Client: The target is small ribosomal subunit protein uS9: MSDYIIKVGKRKTAIARAIIRKGSGKFLINGYPIELYPIEILREKMLEPIRILGDRSKEIDIDVNVHGGGNTGQADATRTAMAKAIIEYFKDSDLEAEIRAYDRSMLVNDVRRKMPKKPMGYGARAKRQKSYR

The starting nanobody is: DVQLVESGGGLVQPGGSLRLSCAASGRTSSIQAMGWFRQAPGKEREFIGAIILSNGSLYYALSEKGRFTISRDNSKNTLYLQMNSLRPEDTAVYYCAAISLDRRGLEISQYWGQGTLVTVSS

The two are predicted to dock like this:
């Protein structure tokens, strides 16, 4: 049994769990290689932590299980989980600084899911609709 | 939706060869990529390789070391896995998989076949 690290990324209702371990550069999302993800802009977003990591990416495997939300939320959650996993695995402050300089949001779980989106009339209309049906 | 049916599994001696087929049917125009996985008893499902249908790019897991080759027949919507120099550790259920995307580019779906058993034993 090899050592591994688990990190979580969240965006709205999407939750991604990244399992990182020593490996050969295998990066999976829900069982298939991220390179096969069919939406290019989201695929490139999820690969950002790996590209920042560079050649060291060949020393690890990351297996991501993601559920909930839509495709954009899942991609954001996955990116965050992978970035956190890489930082914890290598424990390299220069790497963490480089990721933050690239995009600080990569390391922050989006907590807006606990505060529902505030469309016009959110609280009053949503509750009133249930009440007046 | 998409249906995948694998065939070609069976018993083969070590050092032998076997070709697996995967026939895709249904909404095949939505398929973006197809690939092969395997699962040996008591082990996790393992990626073998895949092809992106739009440009034919091939991806292989490094563990094959060139023993396995993926090809396809566009006219038959069929994916192949040629396995050479088979070893007892290649014994597994082999699965075909497809990734599809709807016309809007918003919904990604995964499809799996039922699997075909390959046994490598003397």
């Amino acid at each position: 049994m090899s050592d591994y690290i688990i990190k979580v990324g969240k965006r709205k209702t999407a939750i991604a769990r990244a399992i990182i371990r020593k490996g050969s550069g295998k990066f999976l999302i829900n069982g298939y290689p991220i390179e096969l993800y069919p939406i290019e802009i989201l695929r490139e977003k999820m690969l950002e932590p790996i590209r920042i990591l560079g050649d060291r990416s060949k020393e690890i495997d990351i297996d991501v299980n993601v559920h909930g939300g839509g495709n954009t939320g899942q991609a954001d959650a996955t990116r965050t989980a992978m970035a956190k996993a890489i930082i914890e695995y290598f424990k390299d402050s220069d790497l963490e600084a480089e990721i933050r300089a690239y995009d600080r949001s990569m390391l922050v779980n989006d907590v807006r899911r606990k505060m529902p989106k505030k469309p016009m009339g959110y609280g009053a209309r949503a509750k009133r609709q249930k009440s007046y049906r | 939706d998409v249906q995948l049916v694998e065939s070609g599994g069976g018993l083969v001696q070590p050092g032998g060869s076997l070709r697996l087929s995967c026939a895709a049917s249904g909404r095949t125009s939505s398929i973006q990529a197809m690939g092969w996985f395997r699962q040996a008893p008591g082990k996790e499902r393992e990626f073998i390789g895949a092809i992106i249908l739009s440009n034919g790019s091939l991806y292989y897991a490094l563990s094959e070391k060139g023993r396995f080759t993926i090809s396809r027949d566009n006219s038959k919507n069929t994916l192949y896995l040629q396995m050479n120099s088979l070893r007892p550790e290649d014994t597994a259920v082999y699965y075909c998989a497809a990734i599809s995307l709807d016309r809007r580019g918003l919904e990604i779906s995964q499809y799996w076949g039922q699997g075909t058993l390959v046994t490598v034993s003397s």

Consultant: All structures and binding changes here come from computational prediction, not measurement.

Client: Numbering sequentially along each chain, the first step mutates binder Ile108 to Leu in CDR3, where isoleucine rests against target Tyr37, Pro38 and Ile39. Where does it land relative to the start?

Consultant: Below it, by prediction. The variant has no reliable pose, so its contacts are unknown. Leucine is just as large and similarly nonpolar, which suggests that branching matters here.

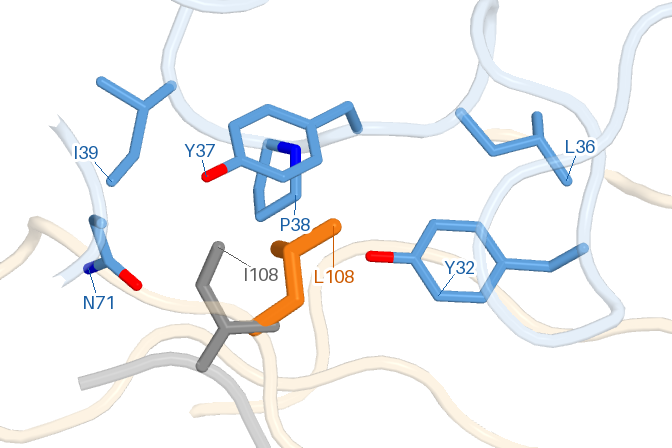
Ile108 to Leu, overlaid on the earlier pose, with the old side chain gray, the new one orange and target residues, including Tyr37, Pro38 and Ile39, blue. These views use one predicted model apiece and draw its polar contacts as dashes; the text goes by what most predictions agree on, which may be fewer bonds.

Client: Binder Ile52 in CDR2 touches target Leu36. Would Ile52 to Val, together with Ile108 to Leu, make the binder better?

Consultant: Probably not; it looks worse, and its placement is again uncertain. Leu108 is unfavorable alone, so valine's own effect is unclear.

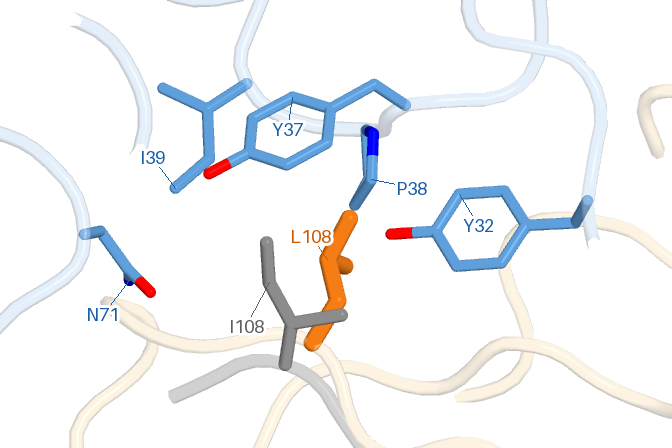
Ile108 to Leu, overlaid on the earlier pose near target Tyr37, Pro38 and Ile39.

Client: In CDR3, binder Ile99 contacts target Tyr32, Leu36 and Pro38, and binder Gln110 meets that same tyrosine. With Ile99 to Trp and Gln110 to Tyr, would binding get stronger?

Consultant: No, it is predicted to weaken instead. No dependable structure emerges. Two added aromatic side chains might crowd the tyrosine, but neither can be singled out.

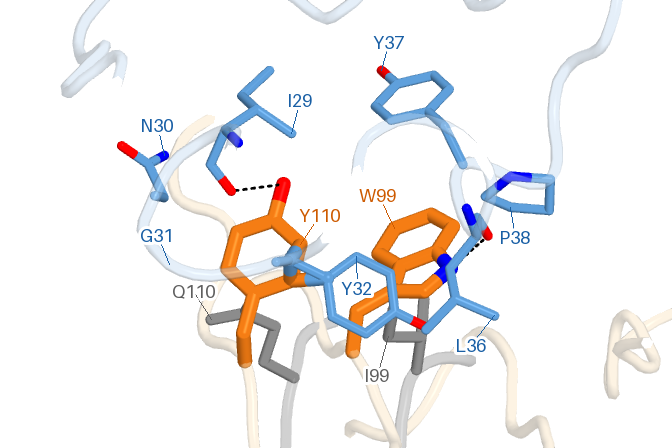
Ile99 to Trp and Gln110 to Tyr, with target Asn30, Tyr32, Leu36 and Pro38.

Client: Is binding diminished with only Ile99 to Met, beside target Tyr32, Leu36 and Pro38?

Consultant: Yes, predicted binding is diminished, so the start remains the best design so far. The pose is unresolved, but flexible methionine may fill this space less snugly than branched isoleucine.

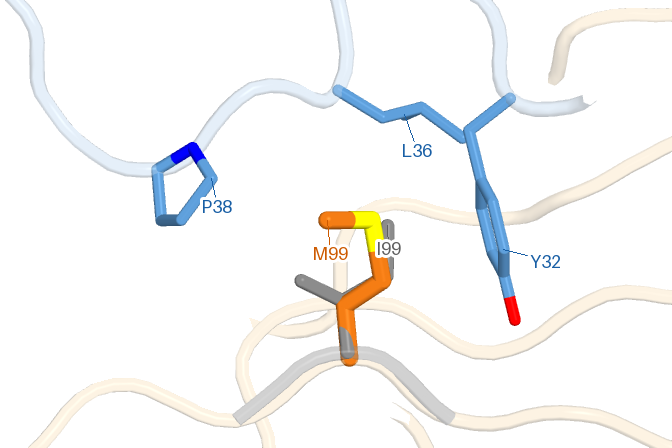
Ile99 to Met, with target Tyr32, Leu36 and Pro38.

Client: The binder's Gln32, in CDR1, leans on target Pro38. Where does Gln32 to Trp land?

Consultant: Above the start in the predictions, so Trp32 is carried forward. It keeps the proline contact and adds a hydrogen bond to the backbone of target Leu36. Tryptophan probably suits this spot because it offers both a broad face for proline and a ring NH to donate.

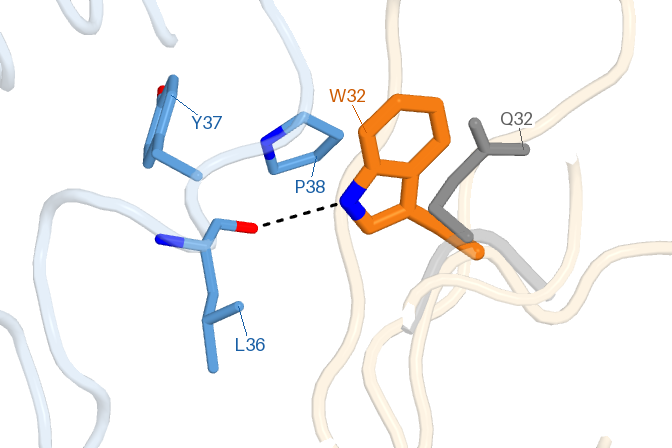
Gln32 to Trp, with target Leu36, Tyr37 and Pro38.

Client: Would the binder improve with that Trp32 mutated to Val, plus Ile108 to Glu against target Tyr37, Pro38 and Ile39?

Consultant: Probably not; it looks far worse, with no trustworthy pose. Valine's side chain cannot make tryptophan's hydrogen bond, and glutamate brings charge to a largely nonpolar patch. Either or both could be responsible.

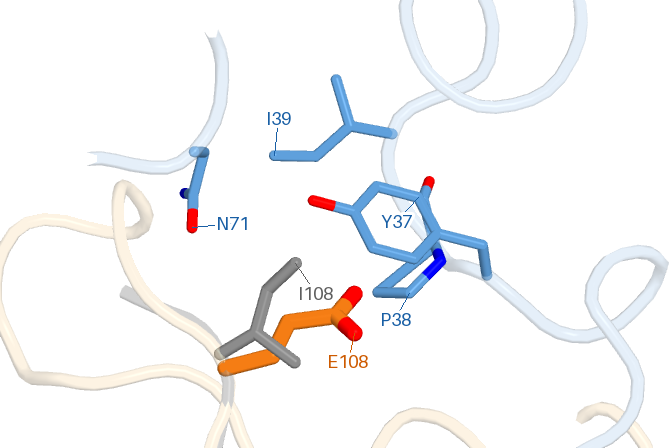
Ile108 to Glu, overlaid on the earlier pose near target Tyr37, Pro38 and Ile39.

Client: In the best design so far, binder Gln110 touches target Tyr32 and also hydrogen-bonds to the backbone of target Asn30. Would Gln110 to Ser strengthen binding?

Consultant: No, predicted binding stays about the same, and glutamine is kept. Serine makes no lasting contact with the target, which suggests that glutamine's contacts are dispensable.

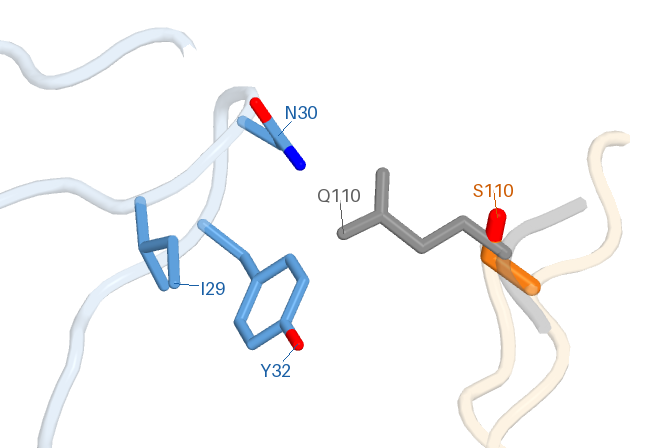
Gln110 to Ser, with target Ile29, Asn30 and Tyr32.

Client: Binder Leu106 in CDR3 hydrogen-bonds through its backbone to target Asn71. Is binding diminished by Leu106 to Gly together with Gln110 to Asp?

Consultant: No, it is predicted to be undiminished, though no better, so neither is adopted. Gly106 keeps the hydrogen bond, which needs no side chain. Asp110 still touches target Tyr32 but loses the bond to Asn30, again suggesting that this bond matters little.

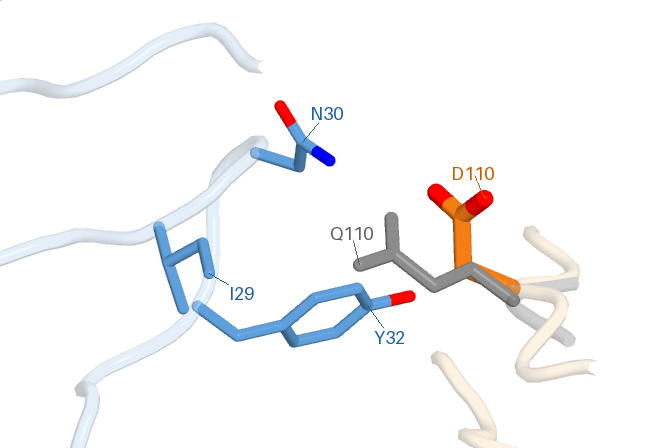
Gln110 to Asp, with target Ile29, Asn30 and Tyr32.

Client: Binder Ile99 now sits against target Tyr32 and Pro38. Where does Ile99 to Val land relative to the best design so far?

Consultant: Far below it, as computed, and its contacts cannot be assigned. Valine keeps the branching but is a carbon shorter, so it may fail to span those two target rings.

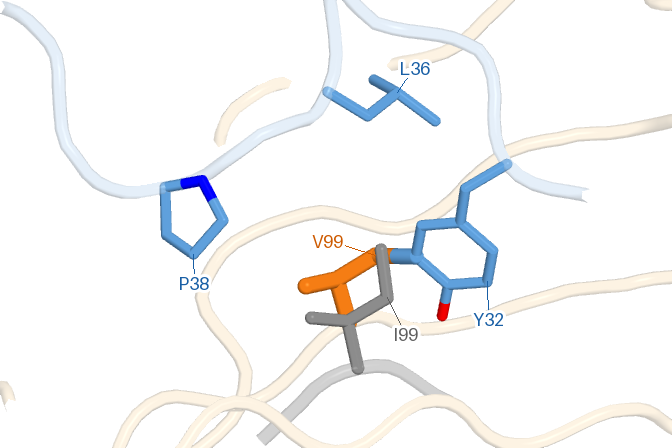
Ile99 to Val, with target Tyr32, Leu36 and Pro38.

Client: Would Gln110 to Ala, at the contact with target Asn30 and Tyr32, make the binder better?

Consultant: Probably not; it looks worse. Alanine has no persistent hold on the target. Neither does the tolerated serine, so the contacts do not explain the difference.

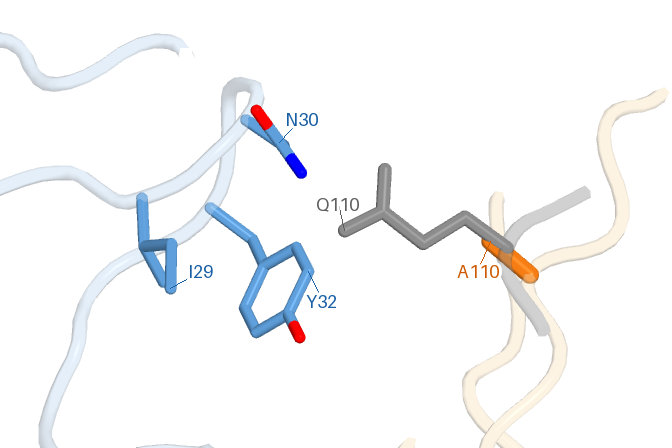
Gln110 to Ala, with target Ile29, Asn30 and Tyr32.

Client: If the binder carried Ile108 to Gln, facing target Tyr37, Pro38 and Ile39, would binding get stronger?

Consultant: No, it is expected to weaken. Glutamine reaches Tyr37 and Pro38 but loses Ile39. A polar amide is probably a poor partner for this hydrophobic stretch of loop.

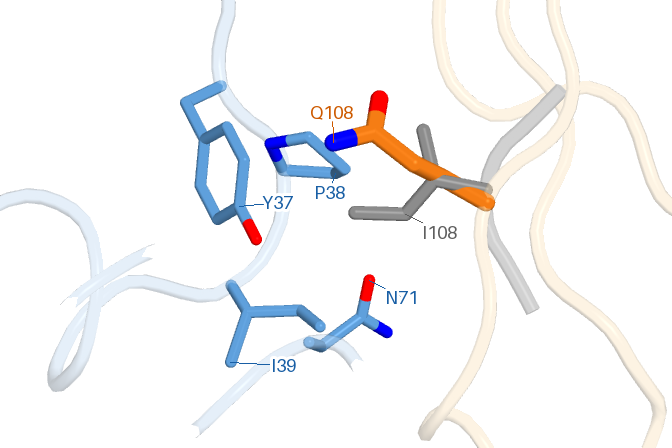
Ile108 to Gln, with target Tyr37, Pro38 and Ile39.

Client: Binder Ser57 in CDR2 has no consistent target contact, while Leu106 has its backbone bond to target Asn71. Is binding diminished by Ser57 to Asn with Leu106 to His?

Consultant: No; predicted binding is enhanced, and both mutations join Trp32 in the best design so far. Asn57 still has no regular partner, and His106 makes the same backbone bond. The contacts do not explain the gain, and neither mutation can take the credit alone.

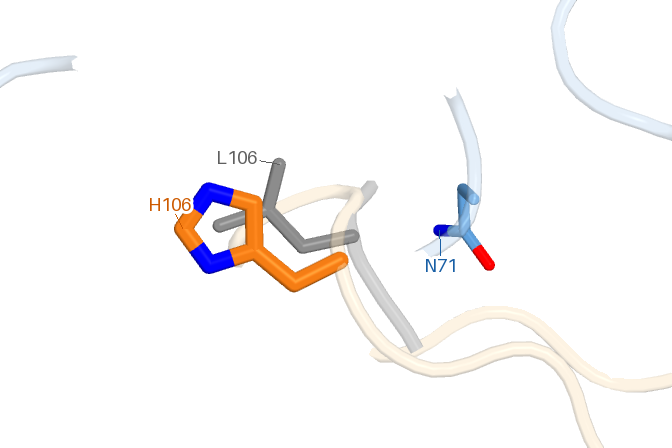
Leu106 to His, with target Asn71.

Client: On that design, where does Gln110 to Leu land, replacing the side chain that meets target Asn30 and Tyr32?

Consultant: Above it, by prediction, so Leu110 is kept. It gives up the hydrogen bond to Asn30 and stays against Tyr32. A sizeable nonpolar side chain plausibly matches the aromatic ring better than an amide does.

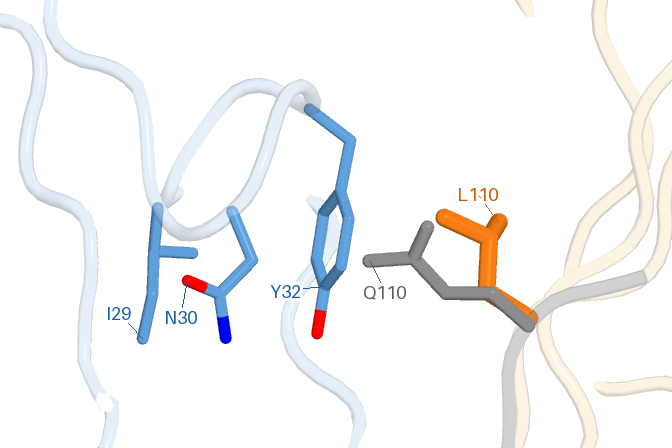
Gln110 to Leu, with target Ile29, Asn30 and Tyr32.

Client: Binder Ile99 touches target Tyr32 and Pro38, and its CDR3 neighbor Leu101 also touches Pro38. Would Ile99 to Leu with Leu101 to Trp be an improvement?

Consultant: Probably not; this step looks worse. Leu99 keeps target Tyr32 but trades Pro38 for Leu36. Trp101 contacts target Pro38 and Ile39, while binder Ile108 loses Ile39. The large ring may displace existing packing, though the shift at position 99 could matter too.

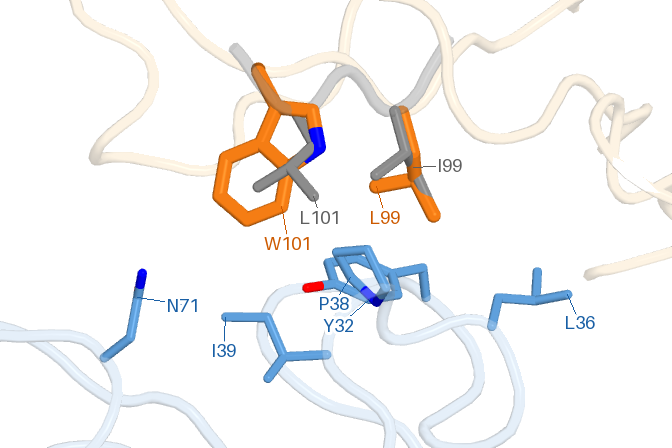
Ile99 to Leu and Leu101 to Trp, with target Tyr32, Leu36, Pro38 and Ile39.

Client: With Ile108 to Asp, at the contact with target Tyr37, Pro38 and Ile39, would binding get stronger?

Consultant: No, it is predicted to weaken greatly. The variant cannot be placed reliably, but a short, charged side chain would likely lose packing and be costly to shield from water.

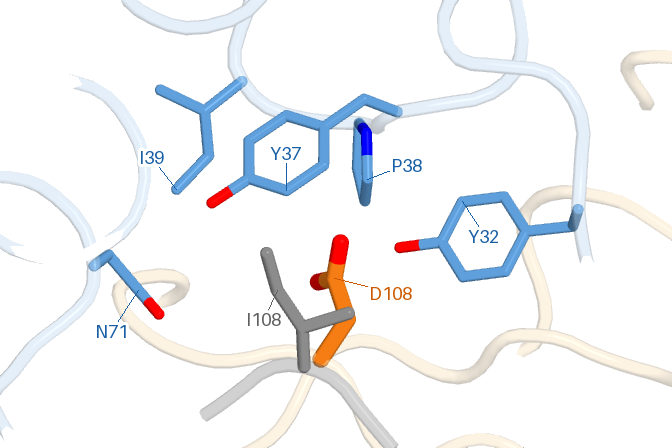
Ile108 to Asp, overlaid on the earlier pose near target Tyr37, Pro38 and Ile39.

Client: Binder His106 has the backbone bond to target Asn71, and Ile108 covers target Tyr37, Pro38 and Ile39. Is binding diminished by His106 to Leu with Ile108 to Phe?

Consultant: Yes, predicted binding is sharply diminished. Leu106 only grazes target Ile39 and Asn71, and the hydrogen bond is gone, while Phe108 keeps isoleucine's partners. Leu106 makes that bond in earlier designs, so the bulky ring may be nudging CDR3 aside, but the two mutations are not separated here.

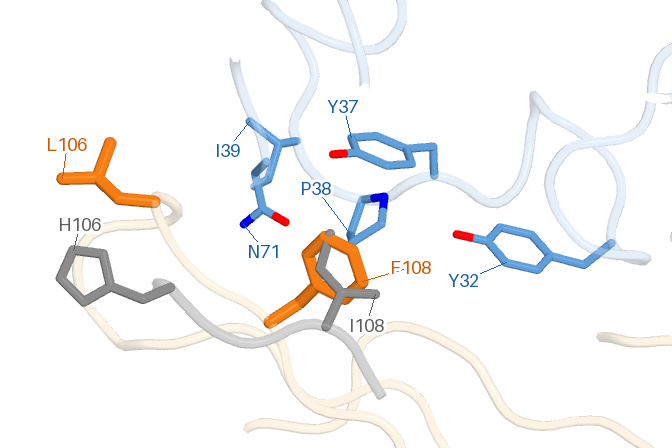
Ile108 to Phe and His106 to Leu, with target Tyr37, Pro38, Ile39 and Asn71.

Client: Which design is best overall?

Consultant: The one carrying Gln32 to Trp, Ser57 to Asn, Leu106 to His and Gln110 to Leu. It is predicted to be far better than the start, with moderate confidence in its interface. Its sequence is: DVQLVESGGGLVQPGGSLRLSCAASGRTSSIWAMGWFRQAPGKEREFIGAIILSNGNLYYALSEKGRFTISRDNSKNTLYLQMNSLRPEDTAVYYCAAISLDRRGHEISLYWGQGTLVTVSS

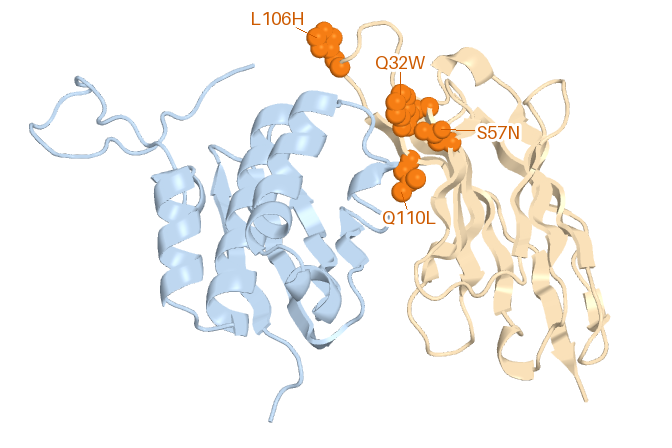
The whole final complex, with the target pale blue, the binder pale orange and side chains that differ from the start as orange spheres.

Client: What does this target want from a binder?

Consultant: The predictions favor closely fitted, mostly nonpolar packing on target Tyr32, Leu36 and the loop from Tyr37 to Ile39. On the binder, that means isoleucine at 99 and 108, leucine at 110, and tryptophan at 32 for both packing and a hydrogen bond. Position 106 bonds to target Asn71 through its backbone, and histidine there is favored as a pair with Asn57.

Binder Phe37, Phe47, Ala50, Ile52, Tyr59 and Leu101 complete the modelled packing, though none is varied alone. Binder Glu44 lies near the like-charged target Asp63, with untested effect.

The predictions argue against polar or charged side chains at 108, alanine at 110, and changes of size or branching at 99 or 108. Every variant that replaces either of those isoleucines fares worse, even with a close chemical relative.